# Designing a minibinder for a bacterial HPr family phosphocarrier protein

The target is a bacterial HPr family phosphocarrier protein.

Target sequence: MVRFEFLIKDPAGLLPEAAGKLVKEAIHCTSKVRIRKGEKSGDAKLIFHVLSLSAKAGDTLELLVEGEKEQEEAARLKEFAEANM

Starting minibinder sequence: GNYVYLNLAKKLGLYEPIKELVKKAQEARSVKELEDVIKDFVKKNEPKMSPEELANALLDVAKEQGYKEEADGMKENHFGFLVRLVEKAYAAQ

The predicted pose of the binder on its target:
Amino acid sequence: MVRFEFLIKDPAGLLPEAAGKLVKEAIHCTSKVRIRKGEKSGDAKLIFHVLSLSAKAGDTLELLVEGEKEQEEAARLKEFAEANM
Amino acid sequence: GNYVYLNLAKKLGLYEPIKELVKKAQEARSVKELEDVIKDFVKKNEPKMSPEELANALLDVAKEQGYKEEADGMKENHFGFLVRLVEKAYAAQ
Repeated sequence: MVRFEFLIKDPAGLLPEAAGKLVKEAIHCTSKVRIRKGEKSGDAKLIFHVLSLSAKAGDTLELLVEGEKEQEEAARLKEFAEANM
Repeated sequence: GNYVYLNLAKKLGLYEPIKELVKKAQEARSVKELEDVIKDFVKKNEPKMSPEELANALLDVAKEQGYKEEADGMKENHFGFLVRLVEKAYAAQ
């Protein structure tokens, strides 16, 4: 299992469009991908779960990637999140 | 308690259809899929609810079905977005 954190830089927070892009990237992973904010967590492949975290500008989110390709897929997700969130 | 819109759904005979909508919404893998399941629900059931009433009923039922954290988060931060999806579903009829 690989874990990493990323900061929500967008001043508007994690809006539905950005959440949709993150979910789309997670769906392309063969690993299980969970997303967490503090004690709230959910499946990063499910849009309702991601929106429900209520992530705001300045919040730190954690992604947890577990599977045969977890190293490669976590690296790809981290690069995506840092460039687009 | 605060299940006002769940009780409205029961009165209108929409409780079971909304439970099914909650299941599909929980499994949606994109904003488009979420939009599509709401559109299908509105087309099939022609609910006699305002967009705000239906959005609240969806969240009430979601909370009752064990998705309290998800429903509370959606209510607090994305309720306007959810209402707009319902409005779009009504307009597509």

All structures and binding outcomes described here are computed predictions, and none is a laboratory measurement.

## Ala28Gly

Problem: What happens when Ala28, in the loop after the binder's second helix, becomes glycine?

Solution: Ala28Gly is predicted to impair binding. Both residues form the same backbone-to-backbone hydrogen bond with target Ile47, so the contacts do not explain the loss. Glycine gives a backbone more freedom, which may make the loop costlier to hold in its bound shape. The starting design remains the reference, the best design so far.

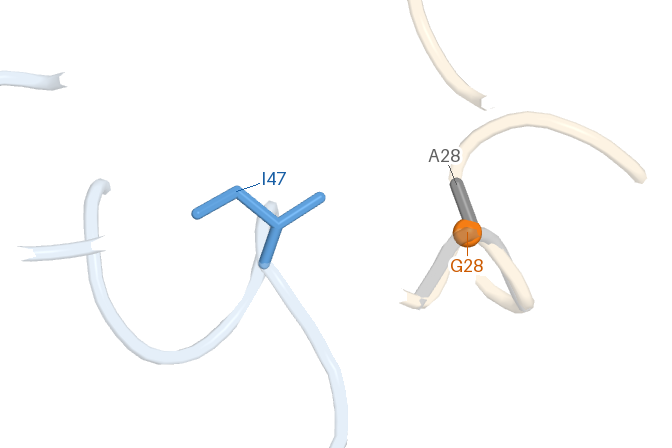
Ala28Gly beside target Ile47, with the old side chain in gray, the new one in orange and target residues in blue. In every panel, a dashed line is a polar contact in that particular model; the description keeps to bonds found in a majority of the models.

## Leu59Met

Problem: How does Leu59Met, in the binder's fourth helix, compare with the reference?

Solution: Predicted binding is essentially unchanged. Leucine only grazes target Phe48, while the longer, more flexible methionine packs against it. Elsewhere, binder His78 loses its hydrogen bond to the backbone of target Leu51. The two effects may offset each other, and the reference keeps Leu59.

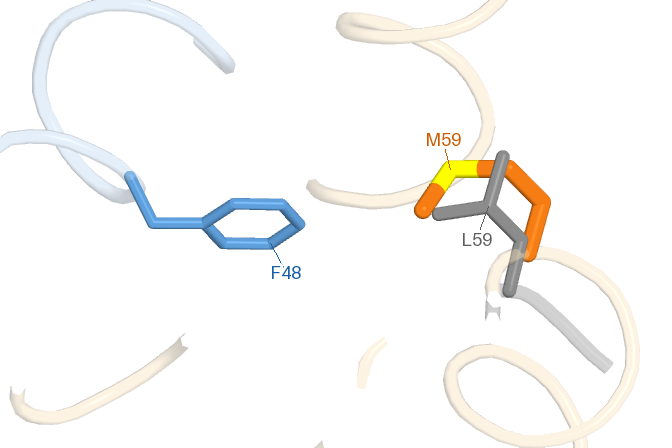
Leu59Met with target Phe48.

## Arg29Ser

Problem: What does Arg29Ser do in the loop between the binder's second and third helices?

Solution: This candidate shows a large predicted loss. Arginine rests against target Ile27, and so does serine, so no missing contact accounts for the drop. One possibility is that arginine's long hydrocarbon stem covers the greasy isoleucine much better than a short, polar side chain can. Arg29 stays.

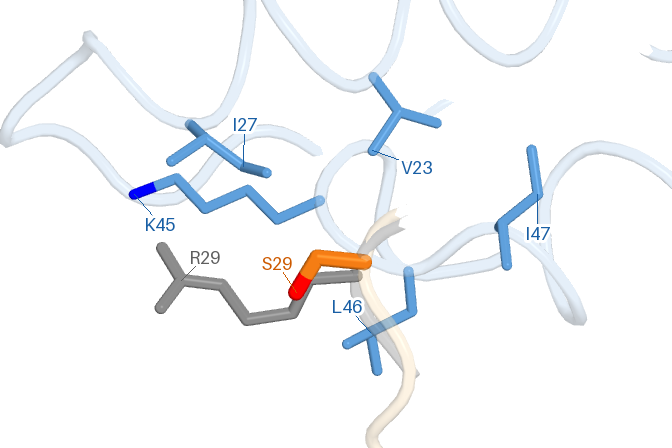
Arg29Ser among target Val23, Ile27, Lys45, Leu46 and Ile47.

## Glu27Gln

Problem: Does it matter if Glu27Gln removes a negative charge from the binder's second helix?

Solution: The substitution is predicted to make little difference to binding. Glutamate and glutamine are similar in size, and each merely brushes target Leu46. The charge seems to contribute little here, and the reference stays as it is.

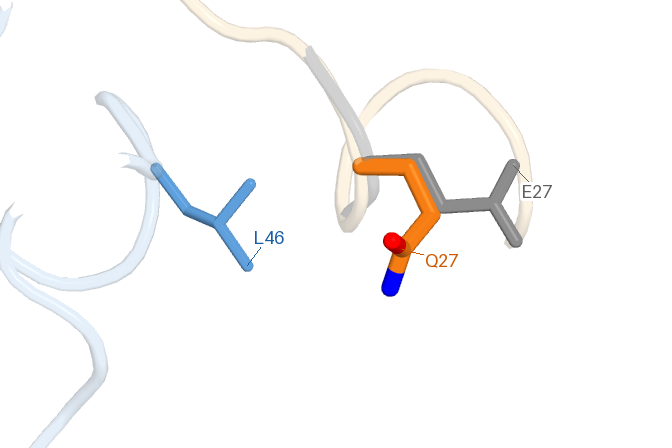
Glu27Gln next to target Leu46.

## Val86Ala

Problem: What follows when Val86Ala shrinks a side chain in the binder's fifth helix?

Solution: The result is a predicted gain. Neither valine nor alanine has a steady contact with the target, but new interactions appear elsewhere. Binder Leu58 packs against target Phe48, binder Glu76 forms a salt bridge with target Lys56, and binder Asn77 hydrogen bonds to the backbone of target Ser54.

The effect is presumably indirect. Alanine suits a helix better than branched valine does, and its smaller size may let the binder's helices settle differently against the target. This candidate becomes the reference.

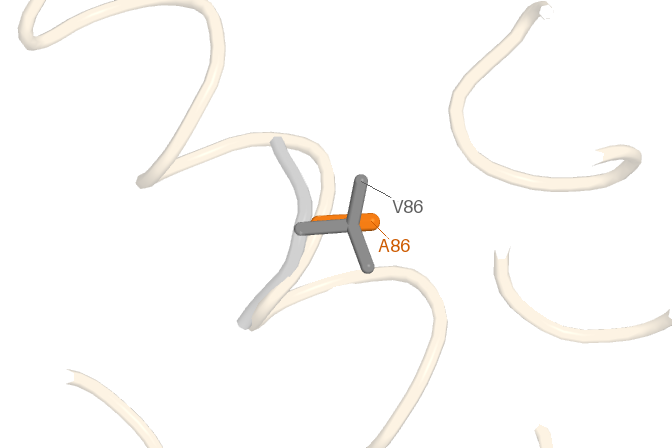
Val86Ala, with no target residue near enough to be drawn.

## Met74Leu

Problem: How does the design respond to Met74Leu, which exchanges one hydrophobic residue for another in the binder's fifth helix?

Solution: Predicted binding is reduced. Methionine lies against target Phe48, Leu51 and Ser52, and leucine reaches the same residues. With the partners unchanged, the difference may be one of shape: an unbranched methionine can bend to follow a surface that forked leucine fits less closely. The reference retains Met74.

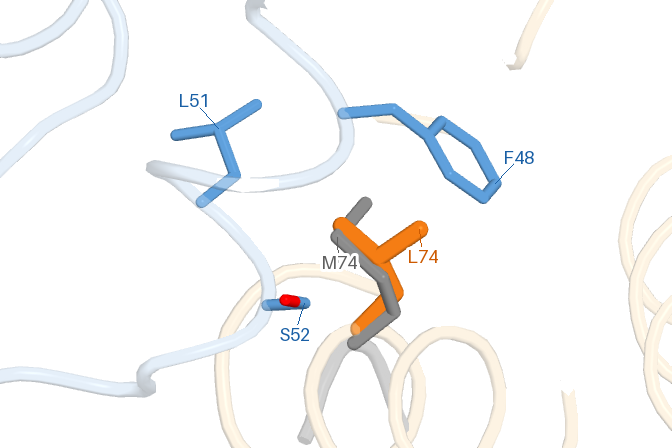
Met74Leu with target Phe48, Leu51 and Ser52.

## Gly73Ala

Problem: What is the effect of adding a methyl group to the binder's fifth helix with Gly73Ala?

Solution: Gly73Ala is predicted to impair binding severely. Glycine makes a backbone hydrogen bond to target Ser54, whereas alanine lacks that bond and presses against target Ser52. Packing is also lost farther away, between binder Val31 and target Pro16, and between binder Leu58 and Glu70 and target Phe48.

Such scattered losses suggest that the helix passes so close to the target that even a methyl group shifts the binder. Gly73 is kept.

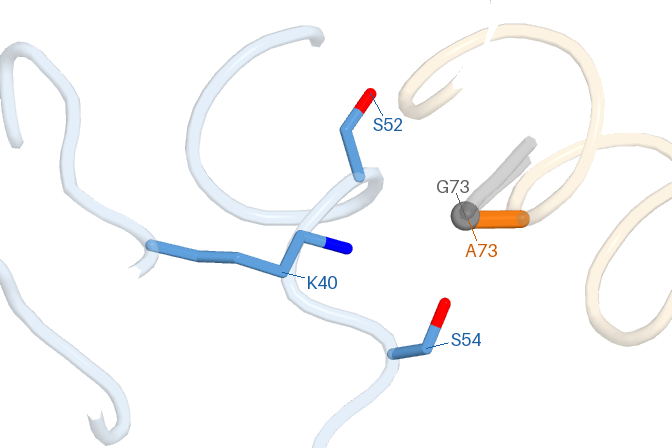
Gly73Ala near target Lys40, Ser52 and Ser54.

## Asn77Lys

Problem: How does Asn77Lys, which puts a longer, positively charged side chain on the binder's fifth helix, affect the design?

Solution: Predicted binding is improved. Asparagine packs against target Ser54 and hydrogen bonds to its backbone. Lysine still lies against Ser54, but it also meets target Gly13 and Ala55, and its hydrogen bond goes to the backbone of target Ala12.

Reach is a likely explanation. Small loop residues leave their backbone accessible, so lysine can run its stem along one target loop and offer its amino group to another. The new reference carries Asn77Lys along with Val86Ala.

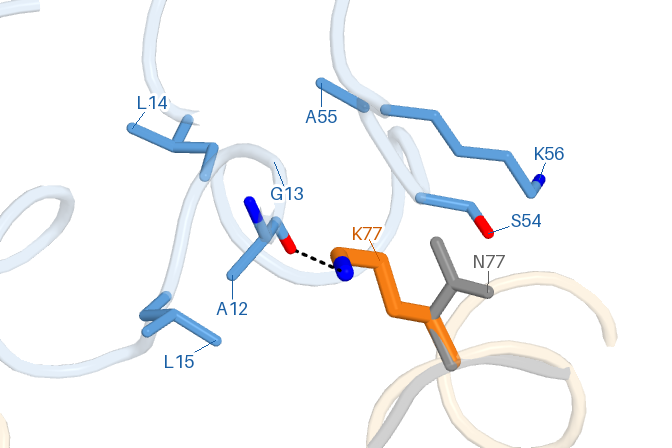
Asn77Lys with the target loops spanning Ala12 to Leu15 and Ser54 to Lys56.

## Glu76Ser

Problem: What happens when Glu76Ser places a small, neutral residue in the binder's fifth helix?

Solution: Predicted binding stays about level. Glutamate forms a hydrogen bond with target Ser54 and a salt bridge with target Lys56, while serine keeps only a faint touch on Ser54. Binder Lys77 also loses contact with target Gly13.

Polar interactions exposed to water often bring little net benefit, because water can satisfy the same groups, and that may be the case here. The reference keeps Glu76.

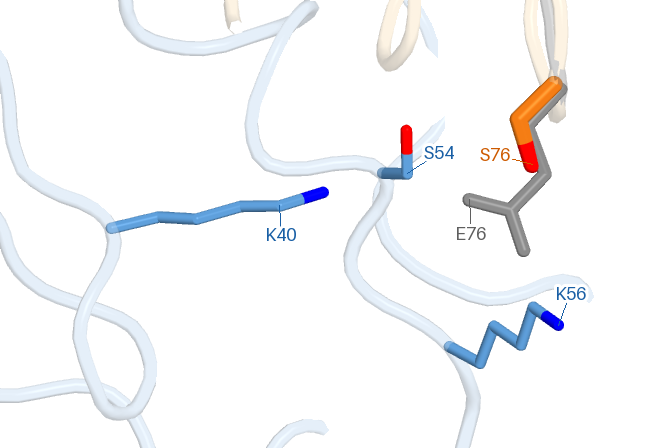
Glu76Ser with target Lys40, Ser54 and Lys56.

## Glu76Arg

Problem: How does reversing the charge at that binder position with Glu76Arg turn out?

Solution: A large predicted loss follows. Glutamate's bonds to target Ser54 and Lys56 disappear, arginine finds no stable contact of its own, and binder Lys77 comes away from target Gly13.

Serine gives up the same bonds at little predicted cost, so their loss is not a sufficient explanation. Something about arginine itself, perhaps its bulky, charged guanidinium group, may fit poorly here. The candidate is set aside.

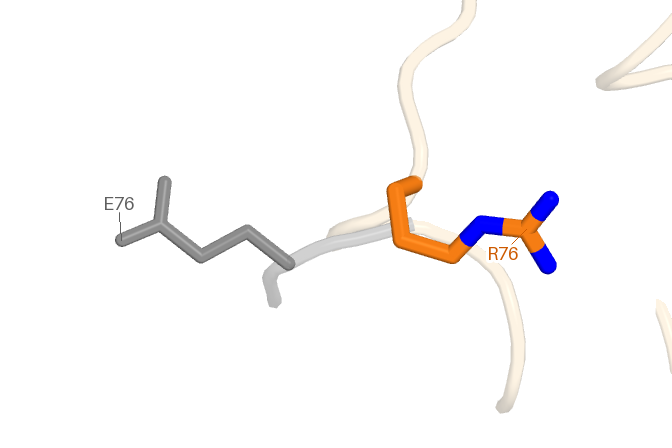
Glu76Arg, with the old binder overlaid on the new pose and no target residue close enough to be drawn.

## Gly73Met

Problem: What does a long, flexible side chain do in the binder's fifth helix when Gly73Met is introduced?

Solution: Predicted binding is sharply reduced. In the current reference, glycine just skims target Lys40, Ser52 and Ser54. Methionine packs against Ser54 and makes a backbone hydrogen bond to it, but its neighbors pay a price. Binder Glu76 loses its hydrogen bond to Ser54, and binder Lys77 no longer rests on target Gly13 and Ala55.

Alanine and methionine both disrupt contacts beyond their own position, which suggests there is little room for a side chain. Gly73 remains.

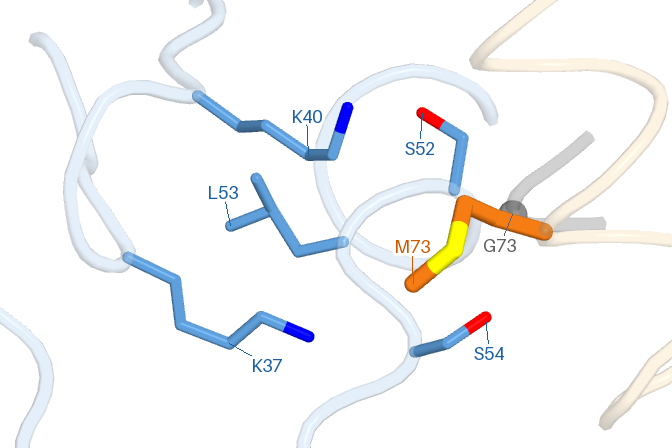
Gly73Met among target Lys37, Lys40, Ser52, Leu53 and Ser54.

## Gln26Leu

Problem: How does Gln26Leu, a change from polar to hydrophobic in the binder's second helix, compare?

Solution: Gln26Leu is predicted to improve binding. Glutamine packs against target Phe48 and hydrogen bonds to target His49, and leucine keeps only the packing. Binder Ala25 now meets Phe48 too, while binder Met74 loses contact with target Ser52.

A more hydrophobic setting for the phenylalanine ring appears to be worth more than the hydrogen bond. Gln26Leu joins Asn77Lys and Val86Ala in the reference.

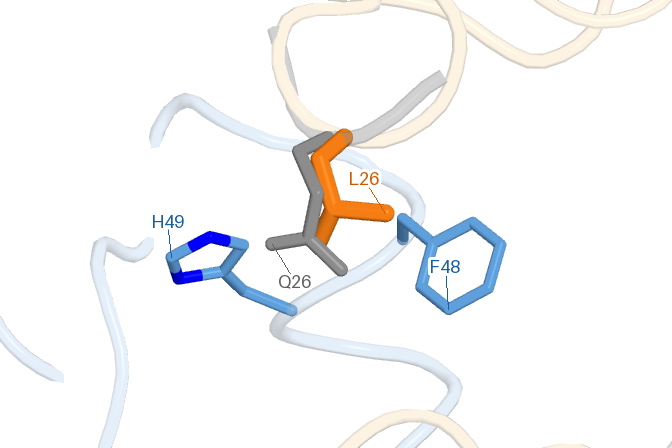
Gln26Leu beside target Phe48 and His49.

## Glu76Lys

Problem: What comes of Glu76Lys, another charge reversal in the binder's fifth helix?

Solution: The candidate shows no clear predicted gain or loss. Lysine only brushes target Ser54, giving up glutamate's hydrogen bond to it and the salt bridge to target Lys56. Binder Lys77 again loses contact with target Gly13.

This resembles the serine result and argues against positive charge alone as the trouble with arginine, although the reference has changed in between. The contacts leave that difference unexplained. Glu76 stays in place.

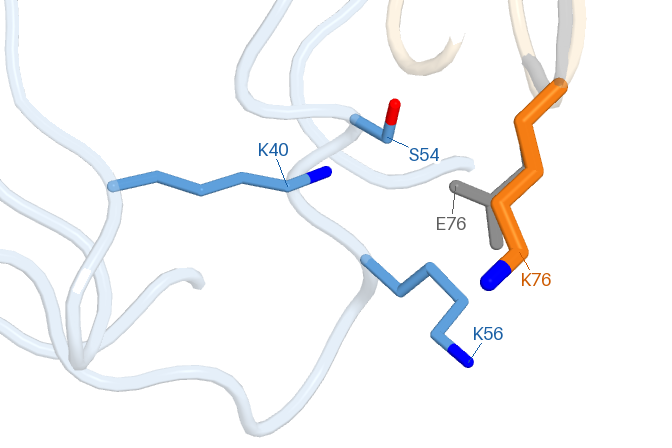
Glu76Lys with target Lys40, Ser54 and Lys56.

## Glu27Asp

Problem: Does shortening an acidic side chain in the binder's second helix with Glu27Asp change anything?

Solution: Predicted binding is much the same. Aspartate, like glutamate, makes only glancing contact with target Leu46, so the extra length seems unimportant. The substitution is not carried forward.

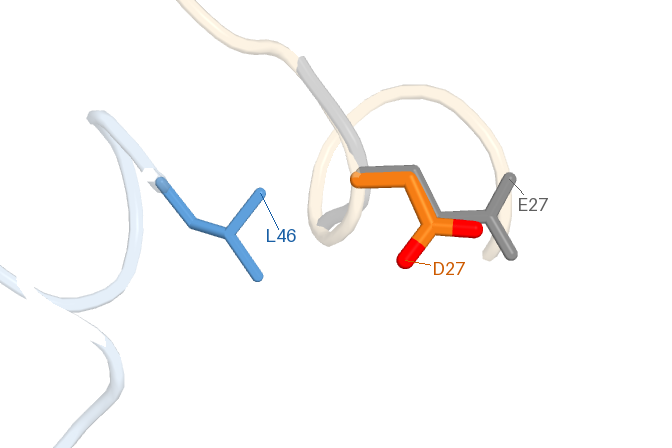
Glu27Asp next to target Leu46.

## Glu27Thr

Problem: How does the binder fare with Glu27Thr, which brings in a small, branched, neutral residue?

Solution: The effect on predicted binding is negligible. Threonine grazes target Leu46 just as glutamate does. Elsewhere, binder Glu76 gains a salt bridge with target Lys40, and the lack of benefit fits the idea that salt bridges from that position count for little. The reference is unaltered.

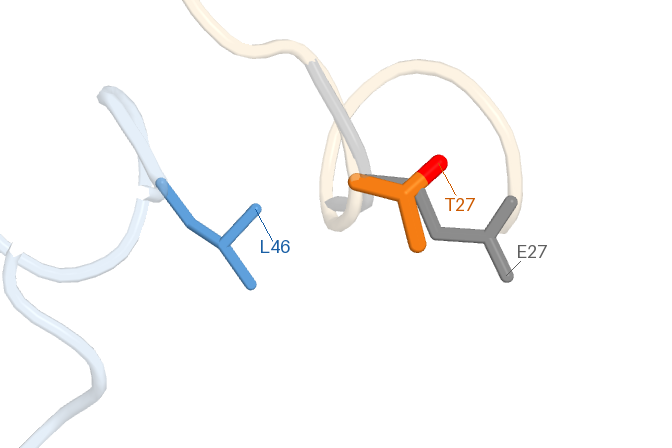
Glu27Thr alongside target Leu46.

## Glu27Lys

Problem: What happens when Glu27Lys turns this binder position from negative to positive?

Solution: Predicted binding is effectively unchanged. Lysine has the same marginal contact with target Leu46 as glutamate. Acidic, neutral and basic residues all behave alike here, probably because the side chain mostly faces water. Glu27 is retained.

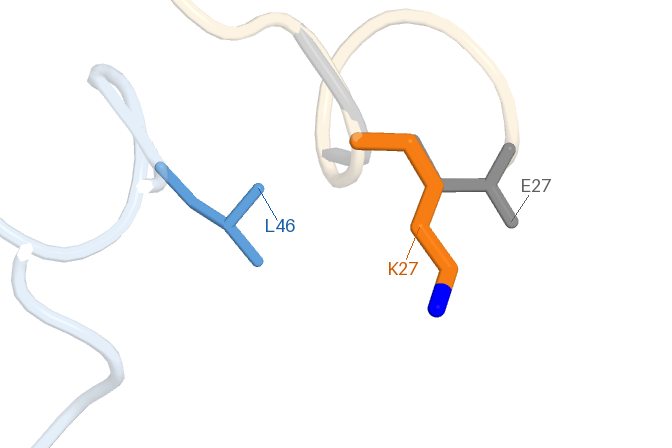
Glu27Lys near target Leu46.

## Leu34Phe

Problem: What does Leu34Phe do by placing an aromatic ring in the binder's third helix?

Solution: It leaves predicted binding about where it was. Leucine packs against target Ile47, and phenylalanine packs against target Phe48 instead. Trading one hydrophobic partner for another appears to be an even exchange, so the reference keeps Leu34.

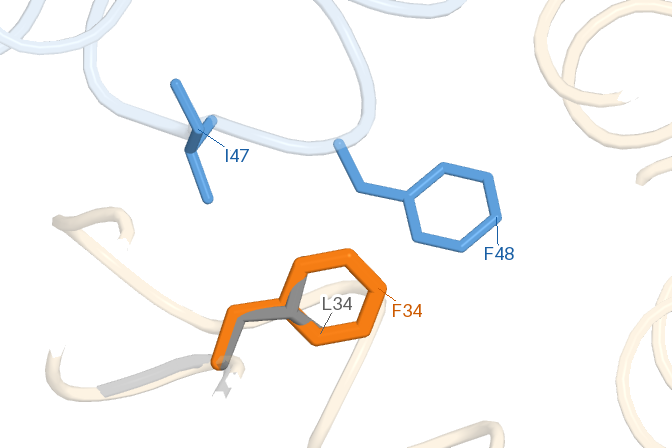
Leu34Phe with target Ile47 and Phe48.

## The final design

The best design overall combines Gln26Leu, Asn77Lys and Val86Ala. It shows a large predicted gain over the starting design, and its interface is modelled with confidence.

Final sequence: GNYVYLNLAKKLGLYEPIKELVKKALEARSVKELEDVIKDFVKKNEPKMSPEELANALLDVAKEQGYKEEADGMKEKHFGFLVRLAEKAYAAQ

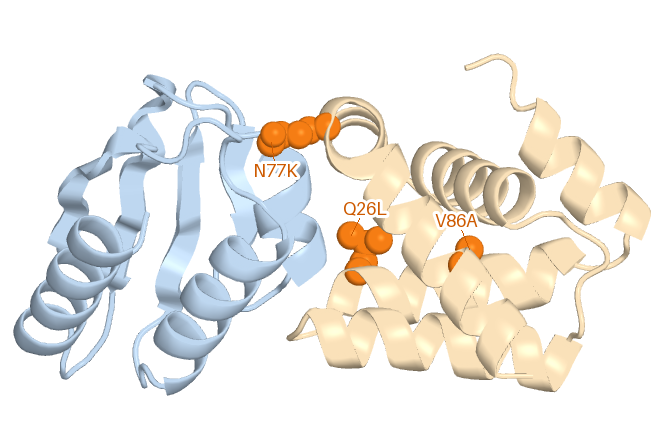
The final complex, with the target in pale blue, the binder in pale orange and the side chains that differ from the start as orange spheres.

## What this target wants from a binder

The predictions favor close, largely hydrophobic packing around target Phe48, Ile47, Leu51 and Pro16. Binder Ala25, Leu26, Leu58, Glu70 and Met74 surround Phe48, with leucine preferred to glutamine at position 26 and methionine to leucine at 74. Binder Val31 and Leu34 cover target Ile47, while binder His78 and Phe81 lie across target Pro16 and Leu51.

In the binder's loop, the predictions favor alanine over glycine at position 28, where the backbone pairs with target Ile47, and long arginine over serine at 29, against target Ile27. In the fifth helix, they favor glycine at 73 for a close approach to target Ser54, and lysine at 77 to reach the backbone of target Ala12. Alanine at binder position 86 is predicted to help without any steady target contact.

There is more freedom at binder position 27, which accepts every polar or charged residue tried, at 76, which accepts serine or lysine, and at 34 and 59, which each tolerate an alternative hydrophobic residue. The predictions weigh most heavily against adding a side chain at 73, shortening Arg29 to serine and placing arginine at 76.